A phenylalanine in a surface loop is the most distinctive residue of this site, which also includes a tyrosine and several charged side chains on nearby helices. The target is an XRE family transcriptional regulator from Bacillota, possibly a single domain of it, and the binder is an 85-residue miniprotein. All structures and effects on binding described here come from computation, not experiment.

Target sequence: MKRKLSPWCKEVKKAMIDRDMSIADLAAELNLSSAYITRIINGTFIIPETKKRISKYLDISSELISS

Starting binder: SSPWIRIANKVFEKMPPGKASQKQIQALADAAEEEDQDKFVEAMNQIFPDNEEYDKVLEKIEKEEEGNEEVKELLKKFKEYKKKQ

Folding the sequences together gives this model.
Amino acid sequence: MKRKLSPWCKEVKKAMIDRDMSIADLAAELNLSSAYITRIINGTFIIPETKKRISKYLDISSELISS
Amino acid sequence: SSPWIRIANKVFEKMPPGKASQKQIQALADAAEEEDQDKFVEAMNQIFPDNEEYDKVLEKIEKEEEGNEEVKELLKKFKEYKKKQ
Repeated sequence: MKRKLSPWCKEVKKAMIDRDMSIADLAAELNLSSAYITRIINGTFIIPETKKRISKYLDISSELISS
Repeated sequence: SSPWIRIANKVFEKMPPGKASQKQIQALADAAEEEDQDKFVEAMNQIFPDNEEYDKVLEKIEKEEEGNEEVKELLKKFKEYKKKQ
């Protein structure tokens, strides 16, 4: 089995690449620390409220949040 | 995959919207990564200051993690640590 990135985590990373957006850019936009963002987009922590904020900013489907 | 991170994620899953500030959430996440019991219980107390609510969250996690001895050991410690207060 490969590394366990959820579909949501993959979609966030794809959206950031498409927008030429760094972790620091996303963190600044949401007023969160870069370390916190890194943990969430790598699947270490699953925080529904924060996933919703990231998804809204990156225009990611809410259906993907539960993945 | 540490039991600390697993418990923290169960707590995050069970929090209603607006229950905790971003700082309180970060504090719990940090405590879980450090595996620091004092910090973890303090962060839990900030999020769930009502003892009944605190105990209920831990009981829900205990039920979901039946058979996970590492998680059960930590939950027991978290309940006992609060009792010392």

Initially, binder helix 1 lays I5, N9 and F12 against target F45, while helix 2 runs past target Y36 and R39. Each design is built on, and compared with, the best one so far, called the template. Mutations always refer to the binder.

## Design 1: positions 22 and 25

Q22->E and I25->K are predicted to stabilize the complex greatly. Both lie in helix 2. E22 keeps the glutamine's contacts with target L32 and Y36, and adds a hydrogen bond to T50 and a salt bridge to R53. K25 trades packing on target Y36 and I47 for a salt bridge to E49. Charge complementarity probably explains the gain, though neither mutation is isolated. This design becomes the template.

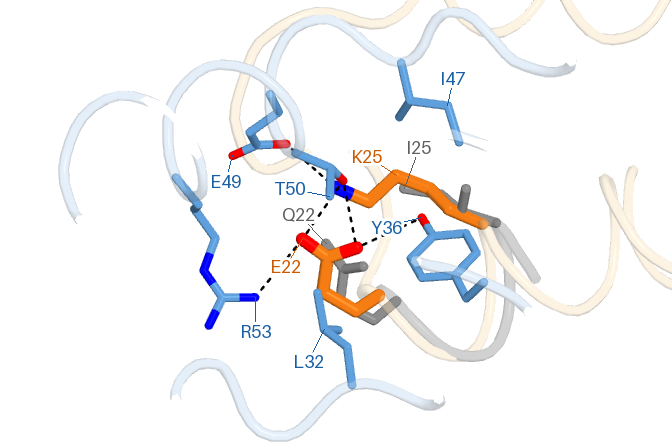
Q22->E and I25->K near target Y36, E49, T50 and R53, with old side chains gray, new ones orange and target residues blue. Each close-up shows one of several predicted models, with close polar atoms joined by dashes; the text goes by what most predictions agree on, which may be fewer bonds.

## Design 2: arginine and proline

With E22->R and K25->P, the modelled interaction gets much weaker. Both new salt bridges disappear: R22 puts a positive charge beside target R53, and P25 merely packs on target I47. Proline may also distort helix 2.

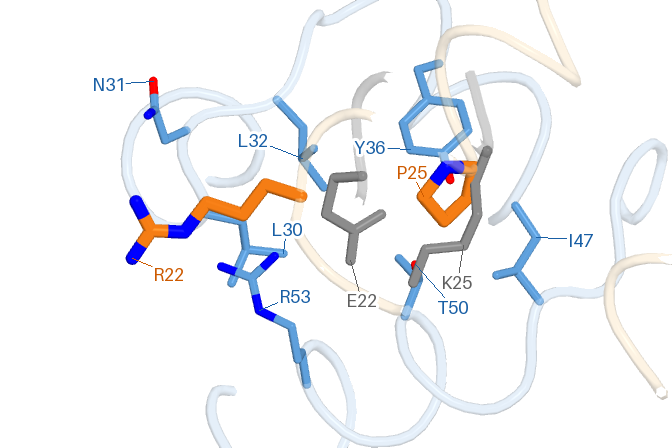
E22->R and K25->P near target L32, I47 and R53.

## Design 3: positions 5, 12 and 33

I5->M, F12->I and E33->Y sharply reduce predicted binding, and the binder cannot be placed with confidence. In the template, I5 and F12 cover target F45, and E33 pairs with target R39. Losing the aromatic ring or the negative charge could each be responsible.

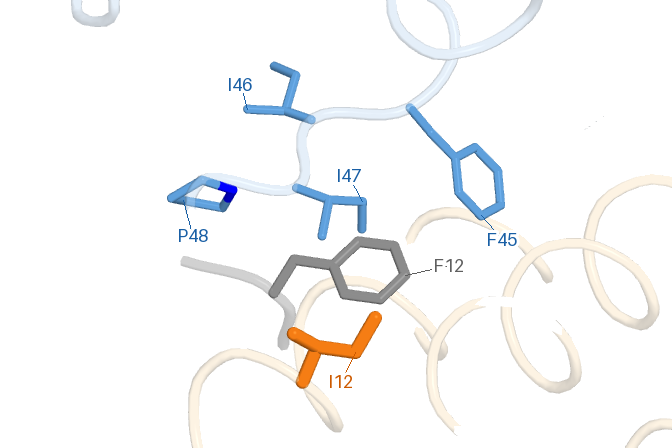
F12->I beside target F45, I46 and I47.

## Design 4: acids in helix 2

E22->D and Q26->E leave predicted binding essentially unchanged. The shorter D22 loses the hydrogen bonds to target Y36 and T50 but still reaches R53, suggesting that the charge matters more here. E26 touches target S33 and Y36 just as glutamine does. The template stays.

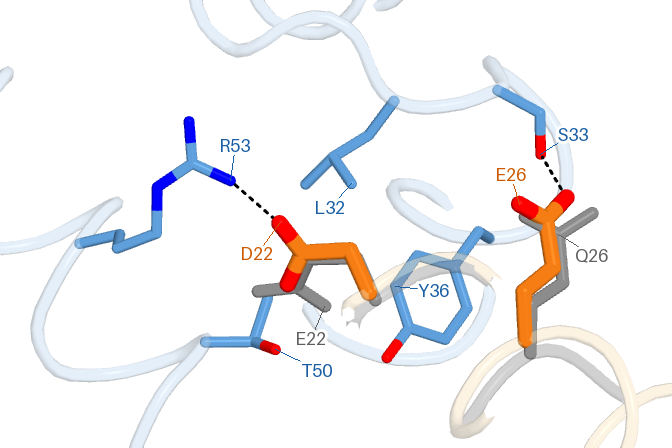
E22->D and Q26->E near target S33, Y36 and R53.

## Design 5: positions 26 and 46

Q26->S with Q46->K is predicted to boost binding. Serine gives up a hydrogen bond to target S33 but still packs on Y36, and binder D30 gains a salt bridge to target R39. Position 46, in helix 3, has no stable contact with the target before or after. A smaller residue at 26 may let helix 2 settle better. Both mutations are carried forward.

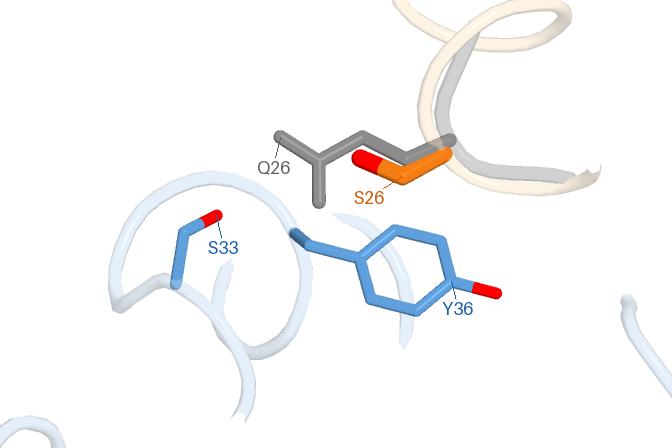
Q26->S beside target S33 and Y36.

## Design 6: lysines in helix 2

S26->K and D30->K are predicted to destabilize the complex severely, leaving no reliable binding mode. Long, positive side chains replace a serine against target Y36 and an aspartate paired with target R39. Repulsion from that arginine is a plausible cause.

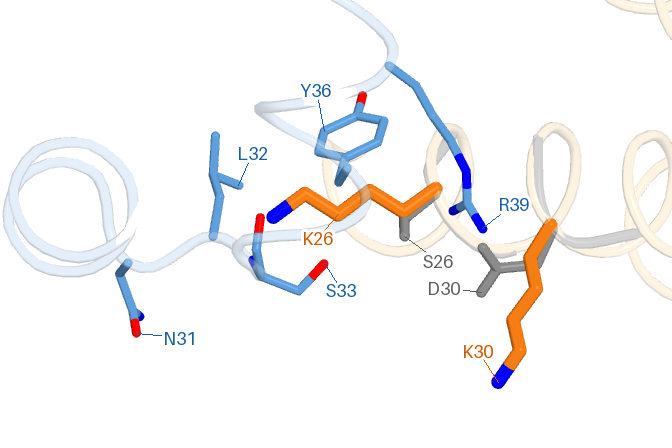
S26->K and D30->K, overlaid on the template's pose, near target Y36 and R39.

## Design 7: positions 22, 29 and 33

The combination of E22->D, A29->T and E33->N scores level with the template. The binder shifts, with D22 still paired to target R53, T29 packing on target A35, Y36 and F45, and N33 hydrogen bonding to target R39. New packing may offset the lost salt bridges from binder positions 30 and 33 to R39. These mutations are not kept.

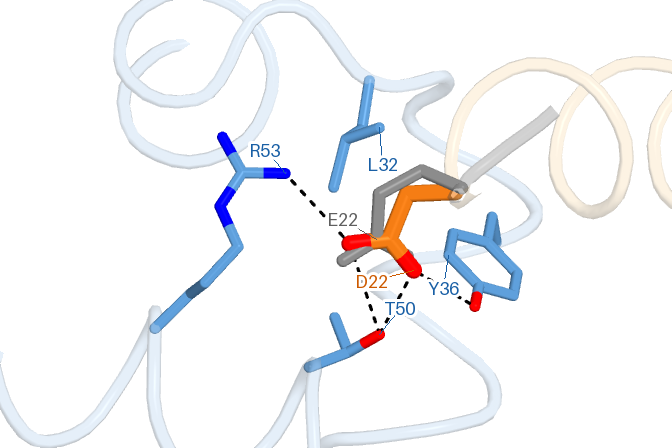
E22->D among target L32, Y36, T50 and R53.

## Design 8: positions 18, 25 and 33

G18->Q, K25->D and E33->N are predicted to diminish binding greatly, and the pose becomes uncertain. In the template, both the backbone of loop residue G18 and the side chain of K25 engage target E49. N33 was tolerated in design 7, so suspicion falls on the loss of glycine's flexibility or on D25, which would face a like charge.

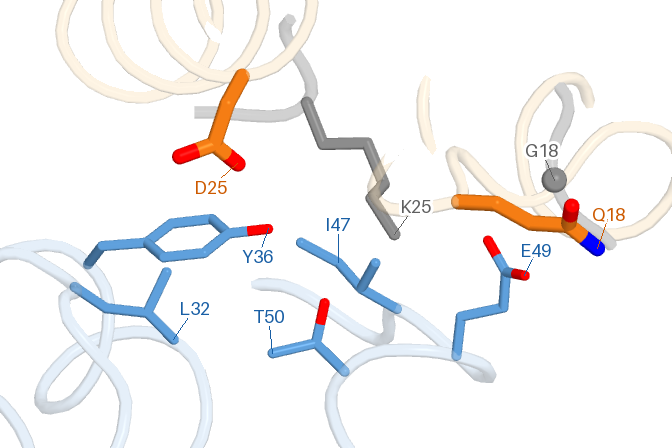
K25->D and G18->Q, overlaid on the template's pose, near target I47 and E49.

## Design 9: positions 9, 26 and 33

Predicted binding is improved by N9->D, S26->G and E33->D. D9 still packs on target F45 but loses the hydrogen bonds to the backbone of T44 and I46. G26 only grazes target S33 and Y36, while D33 keeps the salt bridge to target R39 and packs on A35. Elsewhere, binder I5 reaches target R39 and A8 reaches F45, although E22 nears the like charge of target E49. Shorter side chains may allow a closer fit, but the credit cannot be divided. This is the new template.

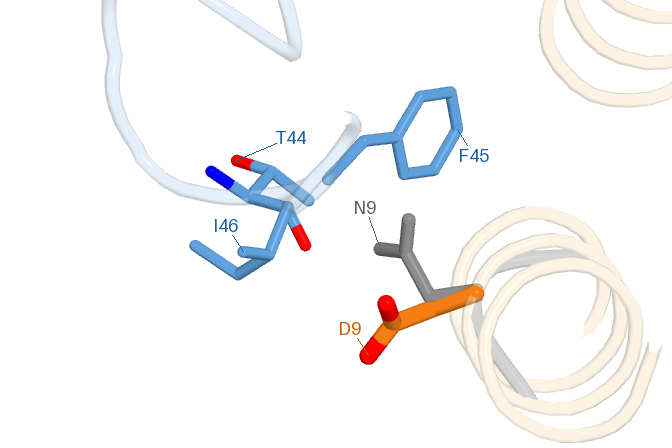
N9->D beside target T44, F45 and I46, with the old binder overlaid on the new pose.

## Design 10: alanine and valine

With E22->A and A29->V, the design scores far below the template and has no dependable pose. Alanine cannot preserve the polar bonds to target T50 and R53. Valine adds bulk against target Y36 and F45, but the similarly shaped threonine was accommodated earlier, making the lost acid the likelier cause.

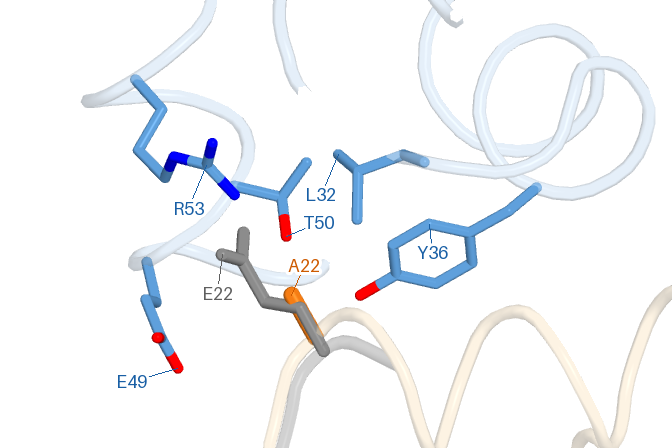
E22->A near target L32, T50 and R53.

## Design 11: positions 29 and 30

A29->D and D30->S make the modelled interaction far weaker, with no clear docking arrangement. Aspartate at 29 would bury a charge against target Y36 and F45, which is usually costly. The template's hydrogen bond from D30 to target S33 may be lost as well.

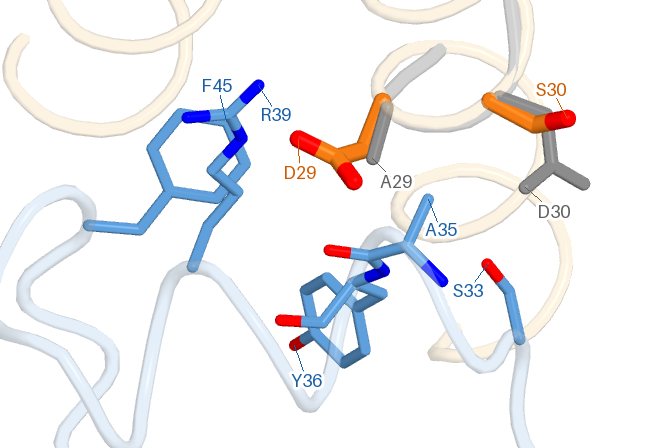
A29->D and D30->S, overlaid on the template's pose, near target S33, Y36 and F45.

## Design 12: tryptophan and threonine

E22->W with G26->T is predicted to destabilize the complex strongly, and the binder's position is unresolved. Tryptophan cannot form the salt bridge to target R53, and threonine may crowd the space that glycine leaves beside target S33 and Y36.

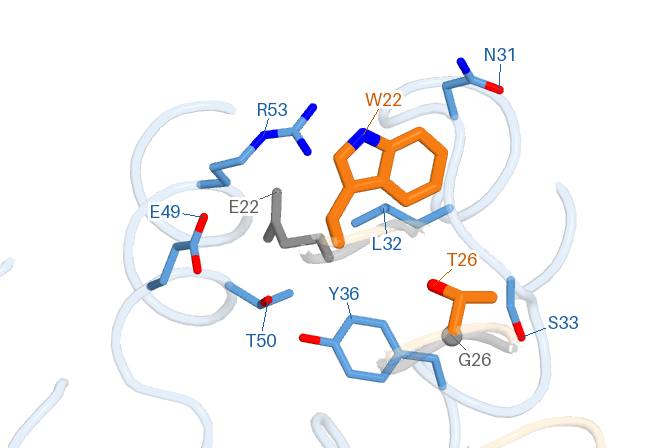
E22->W and G26->T, overlaid on the template's pose, near target S33, Y36 and R53.

## Design 13: positions 9 and 46

After D9->E and K46->Q, predicted binding is about the same. E9 packs on target F45 as aspartate does, and position 46 remains without a lasting contact, hinting that it contributed little in design 5. Binder K23 loses its hydrogen bonds to target N31 at no evident cost. The template is retained.

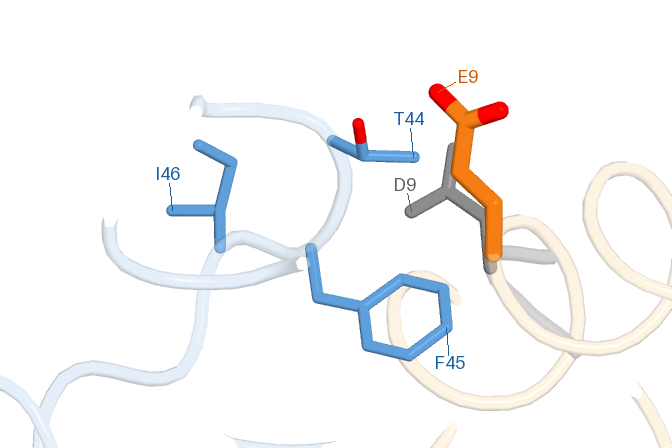
D9->E beside target T44, F45 and I46.

## Design 14: positions 8 and 22

A8->L and E22->D greatly reduce predicted binding, and no trustworthy pose emerges. A8 in helix 1 lies against target F45, where leucine may not fit. D22 was tolerated in earlier templates, although its shorter reach to target T50 and R53 could matter more in this one.

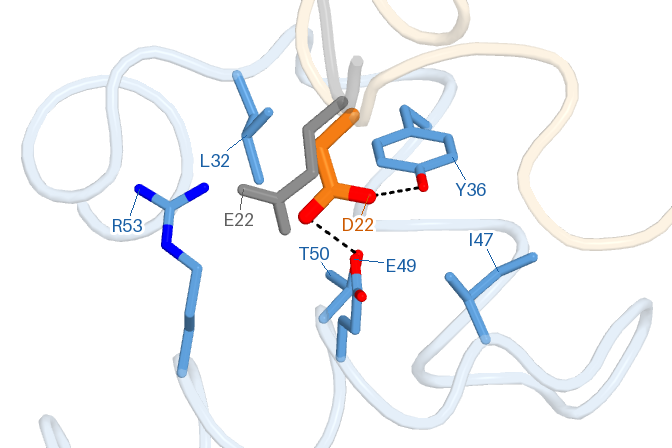
E22->D near target L32, E49, T50 and R53.

## Design 15: positions 9, 22 and 30

D9->K, E22->G and D30->L are predicted to diminish binding sharply, leaving the complex ill defined. They remove acids that contact target F45, R53 and S33, respectively. The resulting, more positive surface probably suits target R39 and R53 poorly.

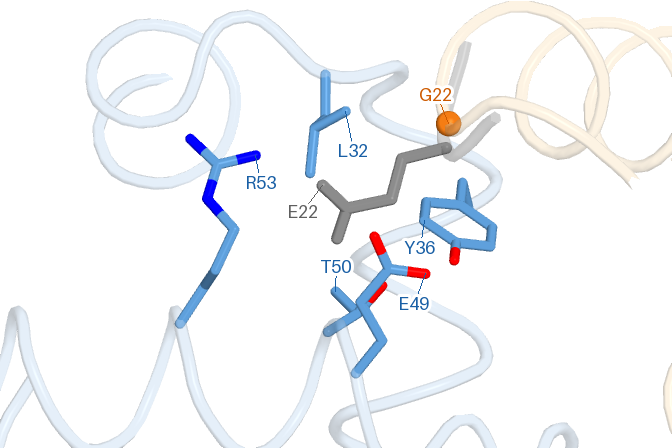
E22->G, overlaid on the template's pose, near target L32, T50 and R53.

## Design 16: aromatic side chains

F12->W with A29->Y scores far below the template, without a convincing pose. F12 packs on target F45 and I47, and A29 on target Y36 and F45. Enlarging both probably overfills the space around the target's phenylalanine.

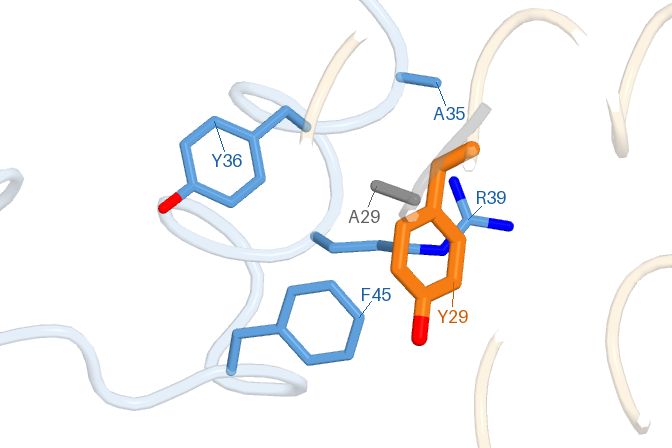
A29->Y near target A35, Y36, R39 and F45.

## Design 17: positions 12 and 22

The modelled interaction gets much weaker with F12->P and E22->R, and its geometry is uncertain. Proline removes the ring that covers target F45 and I47 and may kink helix 1. Arginine would again confront target R53.

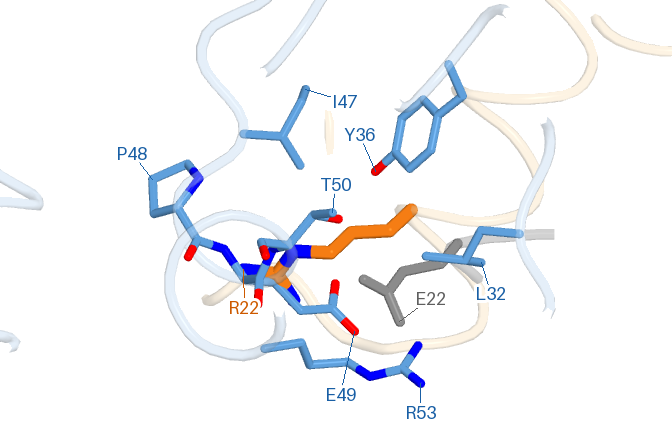
E22->R, overlaid on the template's pose, near target E49, T50 and R53.

## Design 18: positions 9, 22 and 23

D9->N, E22->D and K23->E are predicted to destabilize the complex greatly. N9 recovers its hydrogen bonds to the backbone of target T44 and I46, and D22 keeps target R53 but loses T50. E23 abandons target N31, and binder I5 and A29 lose their packing on target R39 and Y36, respectively. With other contacts gained, and the N31 hydrogen bonds dispensable in design 13, the contacts do not readily explain so large a drop.

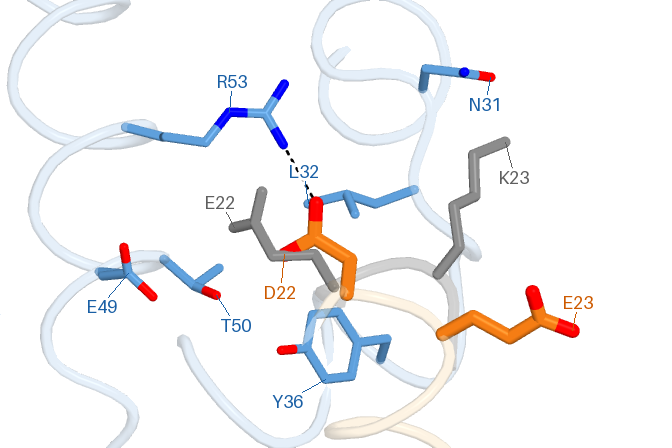
E22->D and K23->E near target N31, T50 and R53.

## Design 19: positions 5 and 9

With I5->R and D9->S, predicted binding is much reduced and the binder finds no assured placement. I5 packs on target R39 and F45, so arginine would put a like charge beside R39. Serine offers F45 less surface than aspartate does.

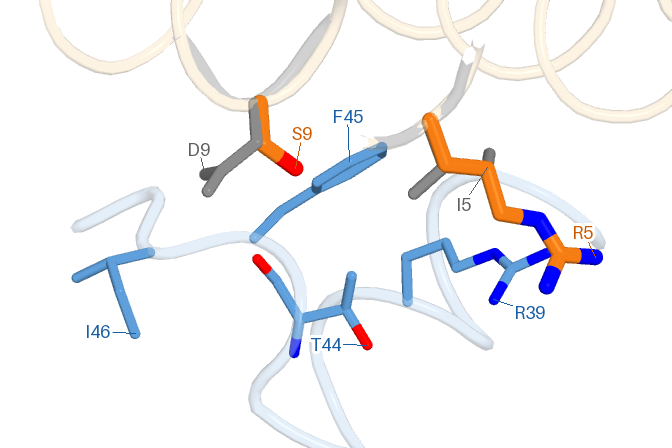
I5->R and D9->S, overlaid on the template's pose, near target R39 and F45.

## What the target wants

Design 9 is the best overall. It carries N9->D, Q22->E, I25->K, Q26->G, E33->D and Q46->K, scores far above the starting binder and has a confidently predicted interface.

Its sequence: SSPWIRIADKVFEKMPPGKASEKQKGALADAADEEDQDKFVEAMNKIFPDNEEYDKVLEKIEKEEEGNEEVKELLKKFKEYKKKQ

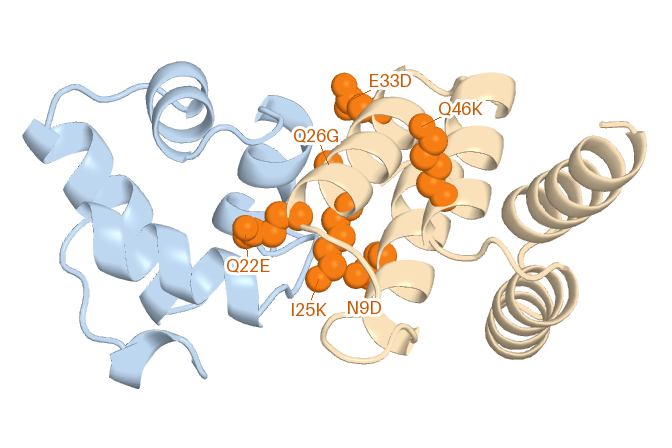
The whole final complex, with the target pale blue, the binder pale orange and side chains that differ from the start as orange spheres.

The predictions favor a snug, largely nonpolar seat for target F45, built from binder I5, A8, F12 and A29. Positions 8 and 29 appear best kept small, though threonine is tolerated at 29. Position 9 completes the seat and accepts aspartate or glutamate.

Around it, they favor matched charges: an acid at binder 22, preferably glutamate, for target R53; lysine at 25 for target E49; and aspartate at 33 for target R39. Serine or glycine at 26, beside target Y36, accompanies gains, while the best design retains K23 against target N31 and D30 against target S33.

Because mutations came in groups, the warnings are inferences. The predictions disfavor positive charges facing target R39 or R53, an acid at 25 facing E49, large side chains or a buried charge at 8 or 29, replacement of F12, and proline in either interface helix.